The binder covered a surface where several helices, a group of strands and the adjoining loops presented aromatic and aliphatic side chains mixed with charged and polar ones. That surface belonged to a putative acetyltransferase from Oceanobacillus, and the binder was a 78-residue minibinder. No experiments stand behind the structures or binding outcomes here; all are predictions.

Target sequence: MRIRIANPGDAAGIAKVHVDAWRTTYNGILPQEFLNRLDYGNRTNLWIENLKTDTIFVAVNTKEEIIGFATGGHKKSQGYNDFQGELYAIYILEEFQGMAIGKKLLNRIVEYLKTLQINSMLVLVLKENPAVQFYHAMGAQKIDSITITIAGEKVQEEVYGWNNLEILHK

Starting binder: QGIIPFEDAMQLVEDAGPEELVGNGVKGIRDEKGNILTEDEALERYLKWAKENKPDFDEEEAREKFQEIMDAVRFNRQ

Co-folded model of the target and the binder:
Amino acid sequence: MRIRIANPGDAAGIAKVHVDAWRTTYNGILPQEFLNRLDYGNRTNLWIENLKTDTIFVAVNTKEEIIGFATGGHKKSQGYNDFQGELYAIYILEEFQGMAIGKKLLNRIVEYLKTLQINSMLVLVLKENPAVQFYHAMGAQKIDSITITIAGEKVQEEVYGWNNLEILHK
Amino acid sequence: QGIIPFEDAMQLVEDAGPEELVGNGVKGIRDEKGNILTEDEALERYLKWAKENKPDFDEEEAREKFQEIMDAVRFNRQ
Repeated sequence: MRIRIANPGDAAGIAKVHVDAWRTTYNGILPQEFLNRLDYGNRTNLWIENLKTDTIFVAVNTKEEIIGFATGGHKKSQGYNDFQGELYAIYILEEFQGMAIGKKLLNRIVEYLKTLQINSMLVLVLKENPAVQFYHAMGAQKIDSITITIAGEKVQEEVYGWNNLEILHK
Repeated sequence: QGIIPFEDAMQLVEDAGPEELVGNGVKGIRDEKGNILTEDEALERYLKWAKENKPDFDEEEAREKFQEIMDAVRFNRQ
């Protein structure tokens, strides 16, 4: 199992992971109807566009199938002026979780941010998303909590941050 | 395709609700010249549009609805 930078041909594989991981991650948090209506084609189109501007790392199995991805770069969220970078997304198919793939993907994002002279990073995450535990274990601190509405559900969205990316050494 | 005209975004929201911005992968809203609107610019357009198109316009309710729309657009990045 290895991690590489994504290329434009990876859009459909990334989209499949994104949809499948959203369904397993947000089951019981967001409405089942909404999750069932997610469309691989629409999500593929989103990743075709993201690949034009964003740096994305993919985790691939021995068959070169994409099983996880992460993407990050300059902060896109407004506010939080002490943070220059942002982890936009990190997802791993449920059956491949607990194998340290998330840490490896995060480390590749941090290496990339350091090439941009960025030494701080934030991430937005729903409070009920188990990834909160992963960010905390990786040394992130909670910065904020706000209520948002997704698919008719009021949910808590939390902001986690790393003031100093040097703490994320291999 | 993830960046759509303001009018198309409003039509999608009116037809099917803000969650369809997530489902359709909408990550940004643009003006007629192709410029991506900032959240503040989109809010100004939304309030004007809602005042002109909603018979029971209430600014506070409209701001809450707009926040839901922008929550959906931002969630597509996660």

The starting binder relied mainly on helix 2, helix 4 and its C-terminal residue. On helix 2, E19 lay against target F34 and A151, E20 formed a salt bridge with target R37, and V22 met target W22 and F34. Helix 4 made contact through E68, D71, F75, N76 and R77. Each variant was built on, and compared with, the best design up to that point, called the baseline.

## Variant 1: D71F

D71F, placed in the starting design, seemed unfavorable to predicted binding. Binder D71, on helix 4, had rested against target I148 and hydrogen-bonded to the backbone of target T149. With phenylalanine there, the binder could not be placed on the target with confidence, so there were no reliable new contacts to inspect. The ring may have been too bulky for the position. The starting design stayed as the baseline.

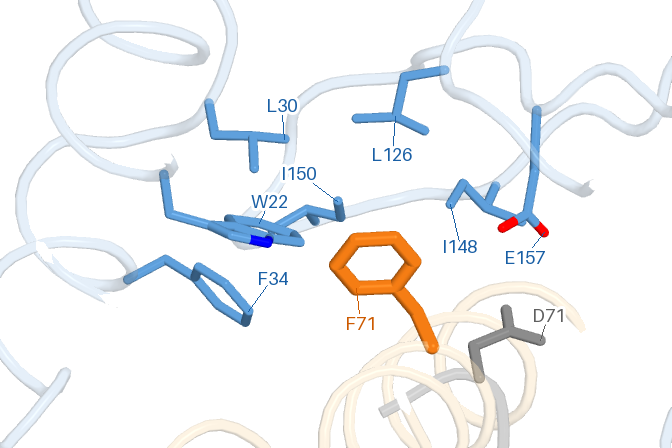
D71F among target residues including L126, I148 and I150, with the old side chain in gray, the new one in orange and the target's residues in blue. Each close-up shows one of several predicted models, with close polar atoms joined by dashes; the text follows the consensus of the predictions, so the two can differ.

## Variant 2: F75V

Due to F75V, the modelled interaction was undermined. Binder F75 reached from helix 4 into a hydrophobic cluster of target W22, Y26, L30, L126 and I150. The valine variant gave no trustworthy binding arrangement. Valine is hydrophobic too, but it was probably too short to span that cluster, and its beta branching suits a helix less well. F75 was retained.

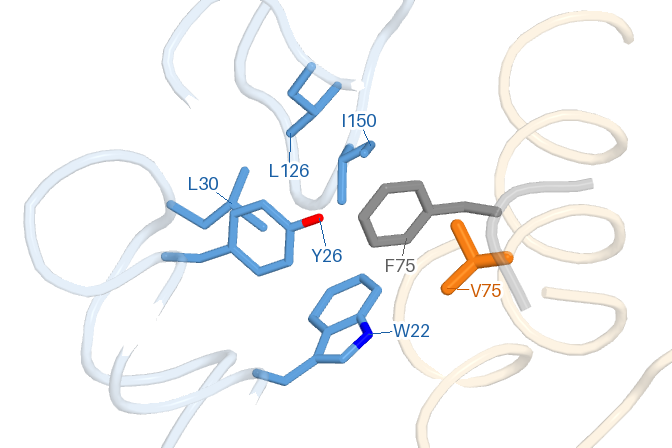
F75V with target W22, Y26, L30, L126 and I150.

## Variant 3: E68L

The predicted interface for E68L was worse than that of the baseline. Binder E68, earlier on helix 4, had lain against target T149, and the leucine variant settled into no dependable pose. A polar side chain may have suited this spot better than a greasy one, though that one contact did little to explain the loss. The substitution was dropped.

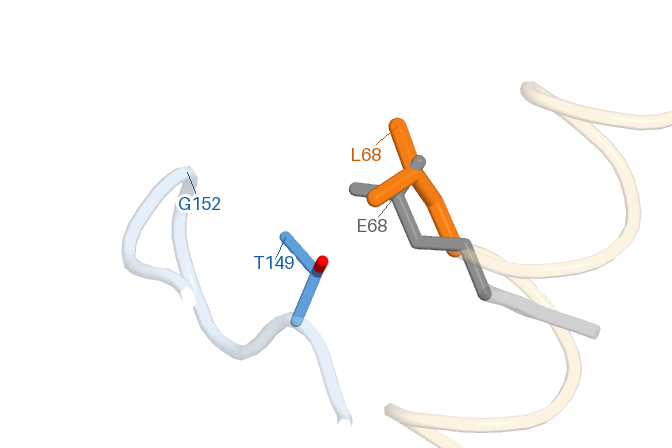
E68L with target T149 and G152.

## Variant 4: R77D

With R77D, the binder was predicted to hold the target about as firmly as before. Binder R77, at the end of helix 4, had leaned on target K76, and aspartate turned that like-charged pair into a salt bridge. Binder Q1 also picked up contact with target N45, and the backbone of binder N76 hydrogen-bonded to target R43. These additions brought no clear benefit, perhaps because a salt bridge often barely repays the cost of stripping water from its partners. The baseline kept R77.

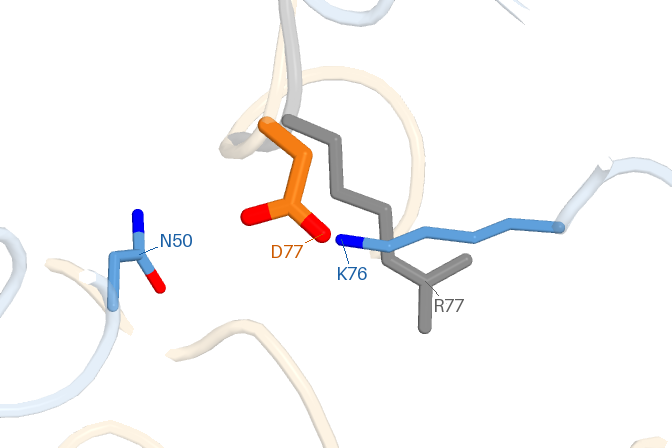
R77D with target N50 and K76.

## Variant 5: Q78R

For the binder in complex with the target, Q78R was predicted to be a strongly affinity-enhancing change. Binder Q78, the C-terminal residue, had made backbone hydrogen bonds to target H18, W22 and Y91, lain against target L124 and hydrogen-bonded to target E157. Arginine preserved the backbone bonds and the L124 contact while forming a salt bridge with E157. Elsewhere, binder K27 gained contact with target L46.

The likely reason for the gain was that arginine offered both a long aliphatic stem for the leucine and a positive tip for the glutamate, from a backbone that was already well anchored. Q78R was carried forward.

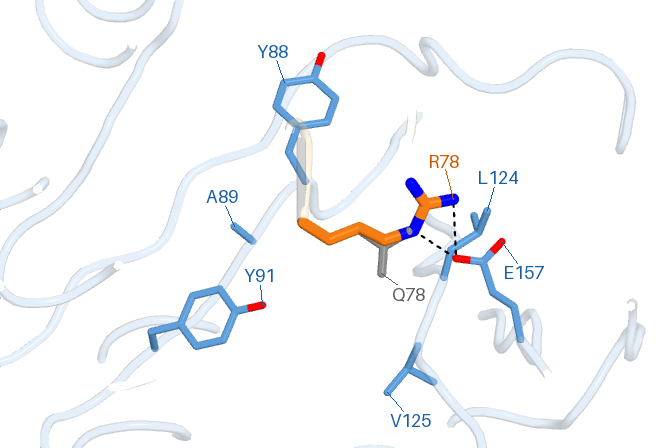
Binder Q78R with target residues including Y91, L124 and E157.

## Variant 6: F75V alongside R78

For F75V, now made in the baseline carrying R78, the predicted outcome was a large loss of affinity. Once again, removing the ring that met target W22, Y26, L30, L126 and I150 left the binder without a convincing placement. The new C-terminal salt bridge apparently could not make up for the missing hydrophobic packing. The baseline was unchanged.

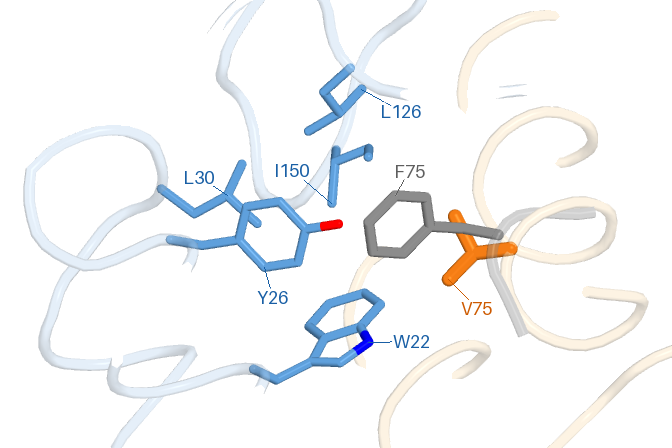
F75V with the target's W22, Y26, L30, L126 and I150 around it.

## Variant 7: G2P

When placed in the baseline, G2P appeared highly favorable to predicted binding. Binder G2, in the N-terminal loop, had only grazed target E49. Proline nestled against N45, L46 and E49 on a target helix, and binder I3 and K27 both gained contact with E49 as well.

Proline supplies a compact nonpolar ring and restricts a backbone that glycine leaves very flexible. Both the added surface and a more ordered N-terminus could have contributed. G2P joined Q78R in the baseline.

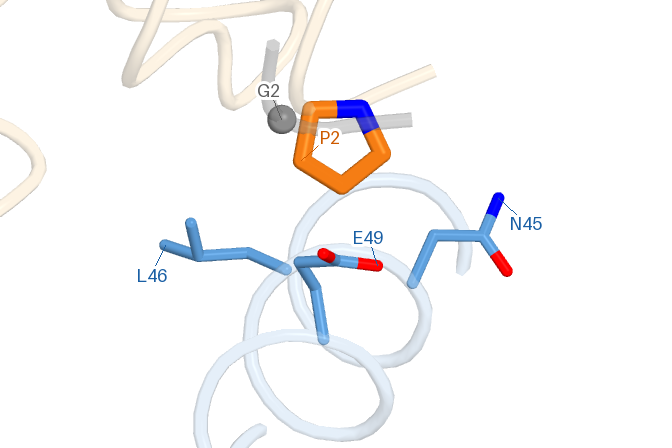
G2P with target N45, L46 and E49.

## Variant 8: E39D

E39D weakened the computed interaction. Binder E39, on helix 3, had no consistent contact with the target, and the aspartate merely brushed the target's Q78. The contacts did not explain the result. Aspartate is a poorer helix former than glutamate, so a cost to the binder's own fold was one possibility. E39 stayed.

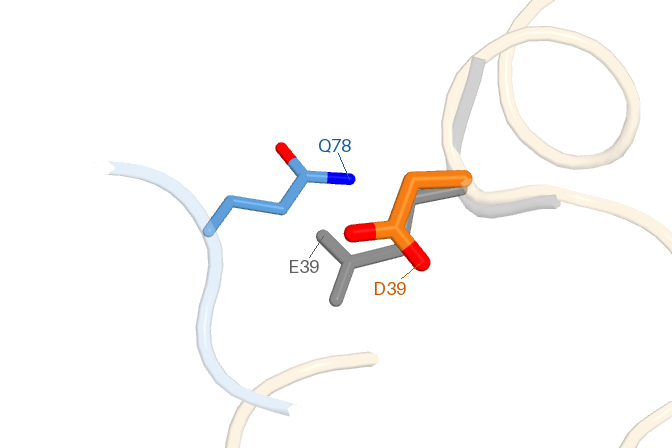
Binder E39D with target Q78.

## Variant 9: E68K

Against the target, E68K gave a poorer predicted interface than the baseline did. Lysine lay against target T149 just as glutamate had, so no lost contact accounted for the difference. Since leucine had also fared worse here, polarity alone seemed insufficient. Both substitutions removed a negative charge, which may have mattered for longer-range electrostatics or for helix 4 itself. The baseline kept E68.

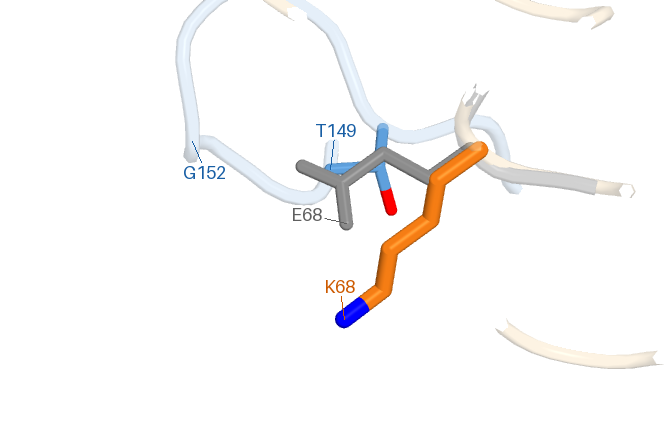
E68K with target T149 and G152.

## Variant 10: N24R

With N24R, the modelled binder held the target roughly as firmly as the baseline. Binder N24, on helix 2, had hydrogen-bonded to target N42, whereas arginine made only glancing contact with it. The salt bridge between binder E20 and target R37 also disappeared. That both could go without a clear penalty suggested that neither contributed much. N24R was not adopted.

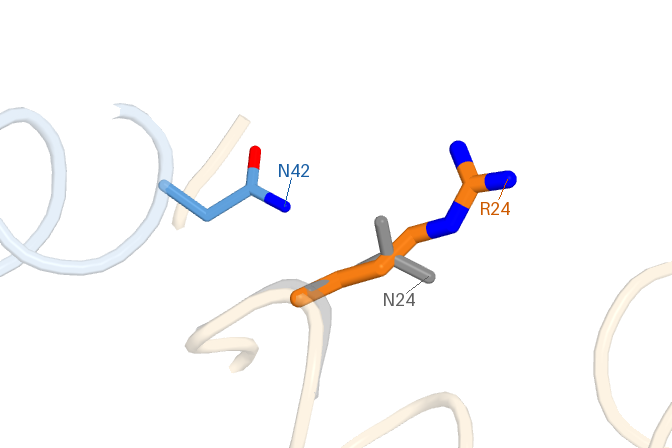
N24R with target N42.

## Variant 11: G23L

In the predicted complex, G23L was an affinity-enhancing change. Binder G23, on helix 2, had sat just within reach of target F34, N42 and R43. Leucine made substantial contact with target F34, R37 and L38, and its backbone hydrogen-bonded to target N42.

It probably filled space that glycine had left empty, bordered by an aromatic ring, another leucine and the aliphatic part of an arginine. Leucine also favors a helix much more than glycine does. The baseline became G2P/G23L/Q78R.

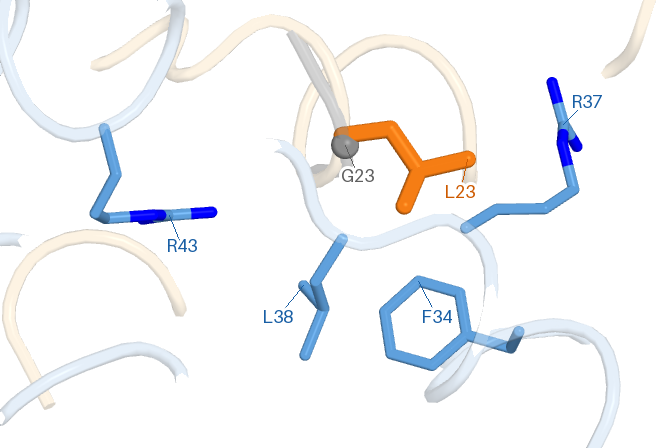
G23L with target F34, R37, L38 and R43.

## Variant 12: N76K

The predicted outcome for N76K was a large drop in affinity. Binder N76, on helix 4, had hydrogen-bonded to target R43. Lysine lost that bond and only skimmed target H18, W22, R43 and L46. Its charged amine cannot accept a hydrogen bond from arginine as an amide oxygen can, and bringing two positive charges together probably added to the cost. N76 was retained.

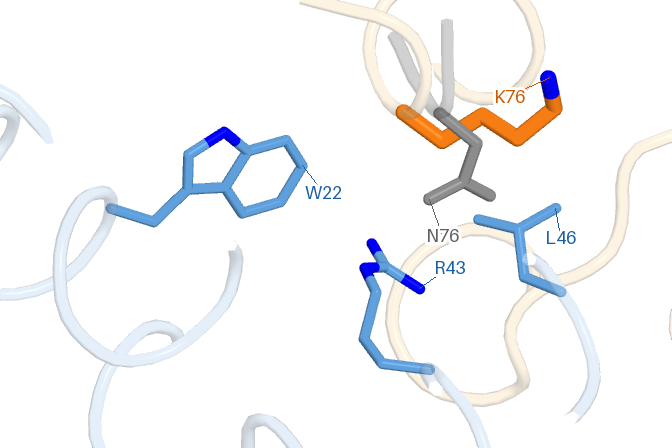
N76K with target W22, R43 and L46.

## Variant 13: F75L

F75L, introduced into the baseline, seemed unfavorable to modelled binding. Leucine still reached target W22 and I150 but gave up Y26, L30 and L126, and the backbone hydrogen bond from binder R78 to target H18 was lost too. Together with the valine results, this suggested that the cluster needed the length and breadth of the phenyl ring, and that underfilling it could disturb the nearby C-terminus. F75 remained.

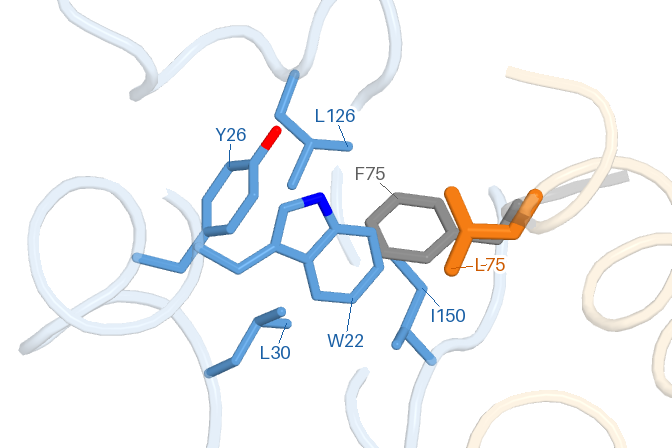
F75L with target W22, Y26, L30, L126 and I150.

## Variant 14: D71T

D71T left the predicted interaction essentially undisturbed. Threonine kept the contact with target I148 but lacked the hydrogen bond to the backbone of target T149. Neither that bond nor the negative charge therefore seemed essential, which made bulk or shape the more plausible explanation for the earlier D71F result. With no clear gain, the baseline kept D71.

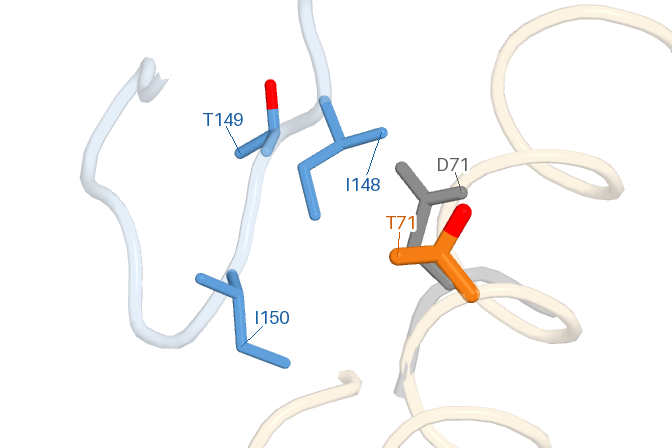
D71T with target I148, T149 and I150.

## Variant 15: N76D

The computed interface for N76D was far worse than that of the baseline. In place of asparagine's hydrogen bond, aspartate formed a salt bridge and a backbone hydrogen bond with target R43, which looked attractive locally. However, binder R77 now sat close to the like-charged target K76, and binder K27 lost its contact with target E49.

Those shifts may have contributed, as may the cost of partly burying a carboxylate. Given the lysine result, the position seemed to tolerate neither sign of charge. The substitution was discarded.

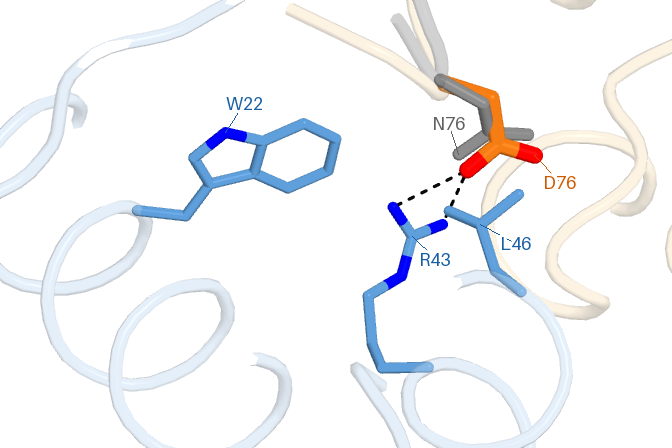
N76D with target W22, R43 and L46.

## Variant 16: N24G

With N24G, the binder was expected to hold the target about as firmly as before. In the baseline carrying L23, binder N24 made only slight contact with target N42, and glycine did the same. A long charged side chain and no side chain at all had now both proved neutral in the predictions, so position 24 appeared to matter little to the interface. N24 was left in place.

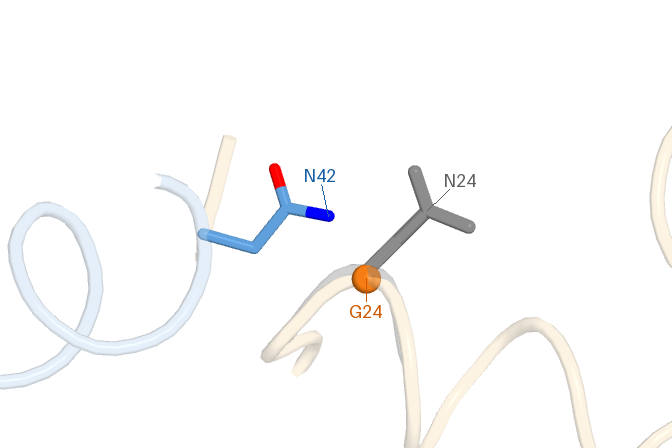
N24G with target N42.

## Variant 17: N76Q

For the modelled complex, N76Q was an affinity-reducing change. Glutamine kept a hydrogen bond to target R43, added a backbone bond to it and lay against target L46, so the contacts alone did not explain the decline. The extra methylene may have forced a strained fit or cost more flexibility on binding. The penalty was milder than with lysine or aspartate, consistent with a preference for a neutral amide of asparagine's length. N76 stayed.

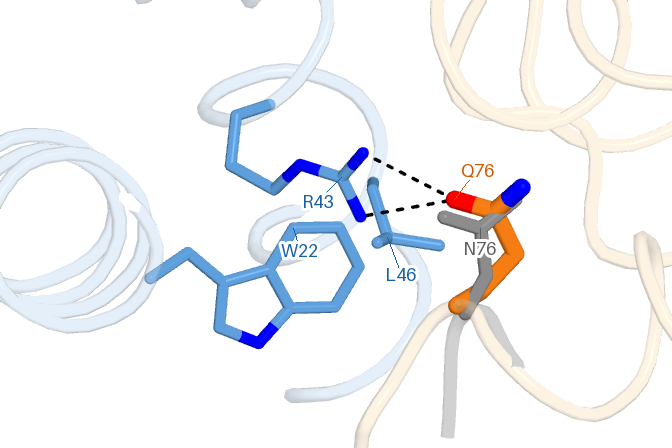
N76Q with target W22, R43 and L46.

## The resulting design and what the target wanted

The best design was G2P/G23L/Q78R. It had a confidently modelled interface and was predicted to bind far better than the starting design.

Final binder: QPIIPFEDAMQLVEDAGPEELVLNGVKGIRDEKGNILTEDEALERYLKWAKENKPDFDEEEAREKFQEIMDAVRFNRR

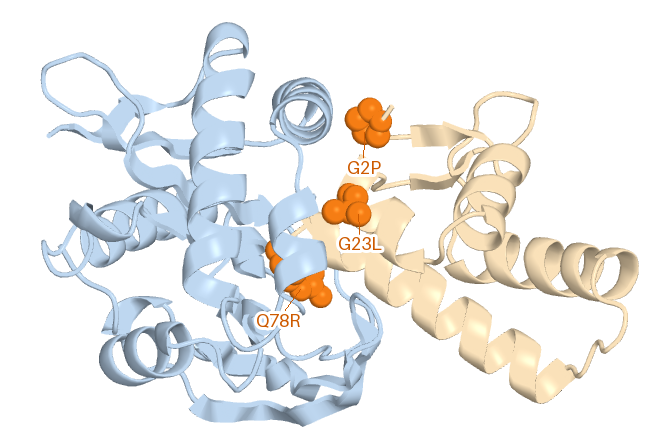
The whole final complex, with the target in pale blue, the binder in pale orange and the side chains that differ from the start as orange spheres.

The predictions favored an interface anchored at the binder's C-terminal end: phenylalanine at 75 to fill the cluster of target W22, Y26, L30, L126 and I150, a short neutral amide at 76 facing target R43, and arginine at 78 to lie along target L124 and pair with E157. They also favored nonpolar side chains where glycines had scarcely reached the target, namely proline at 2 against target N45, L46 and E49, and leucine at 23 against target F34, R37 and L38.

Binder position 24 was permissive, and threonine at 71 and aspartate at 77 were tolerated. The predictions disfavored smaller aliphatic residues at 75, charge or extra length at 76, a bulky ring at 71, and the replacements tried for the glutamates at 39 and 68. A new salt bridge was not enough to judge a substitution by, since one accompanied a large predicted gain at 78, no clear change at 77 and a large loss at 76.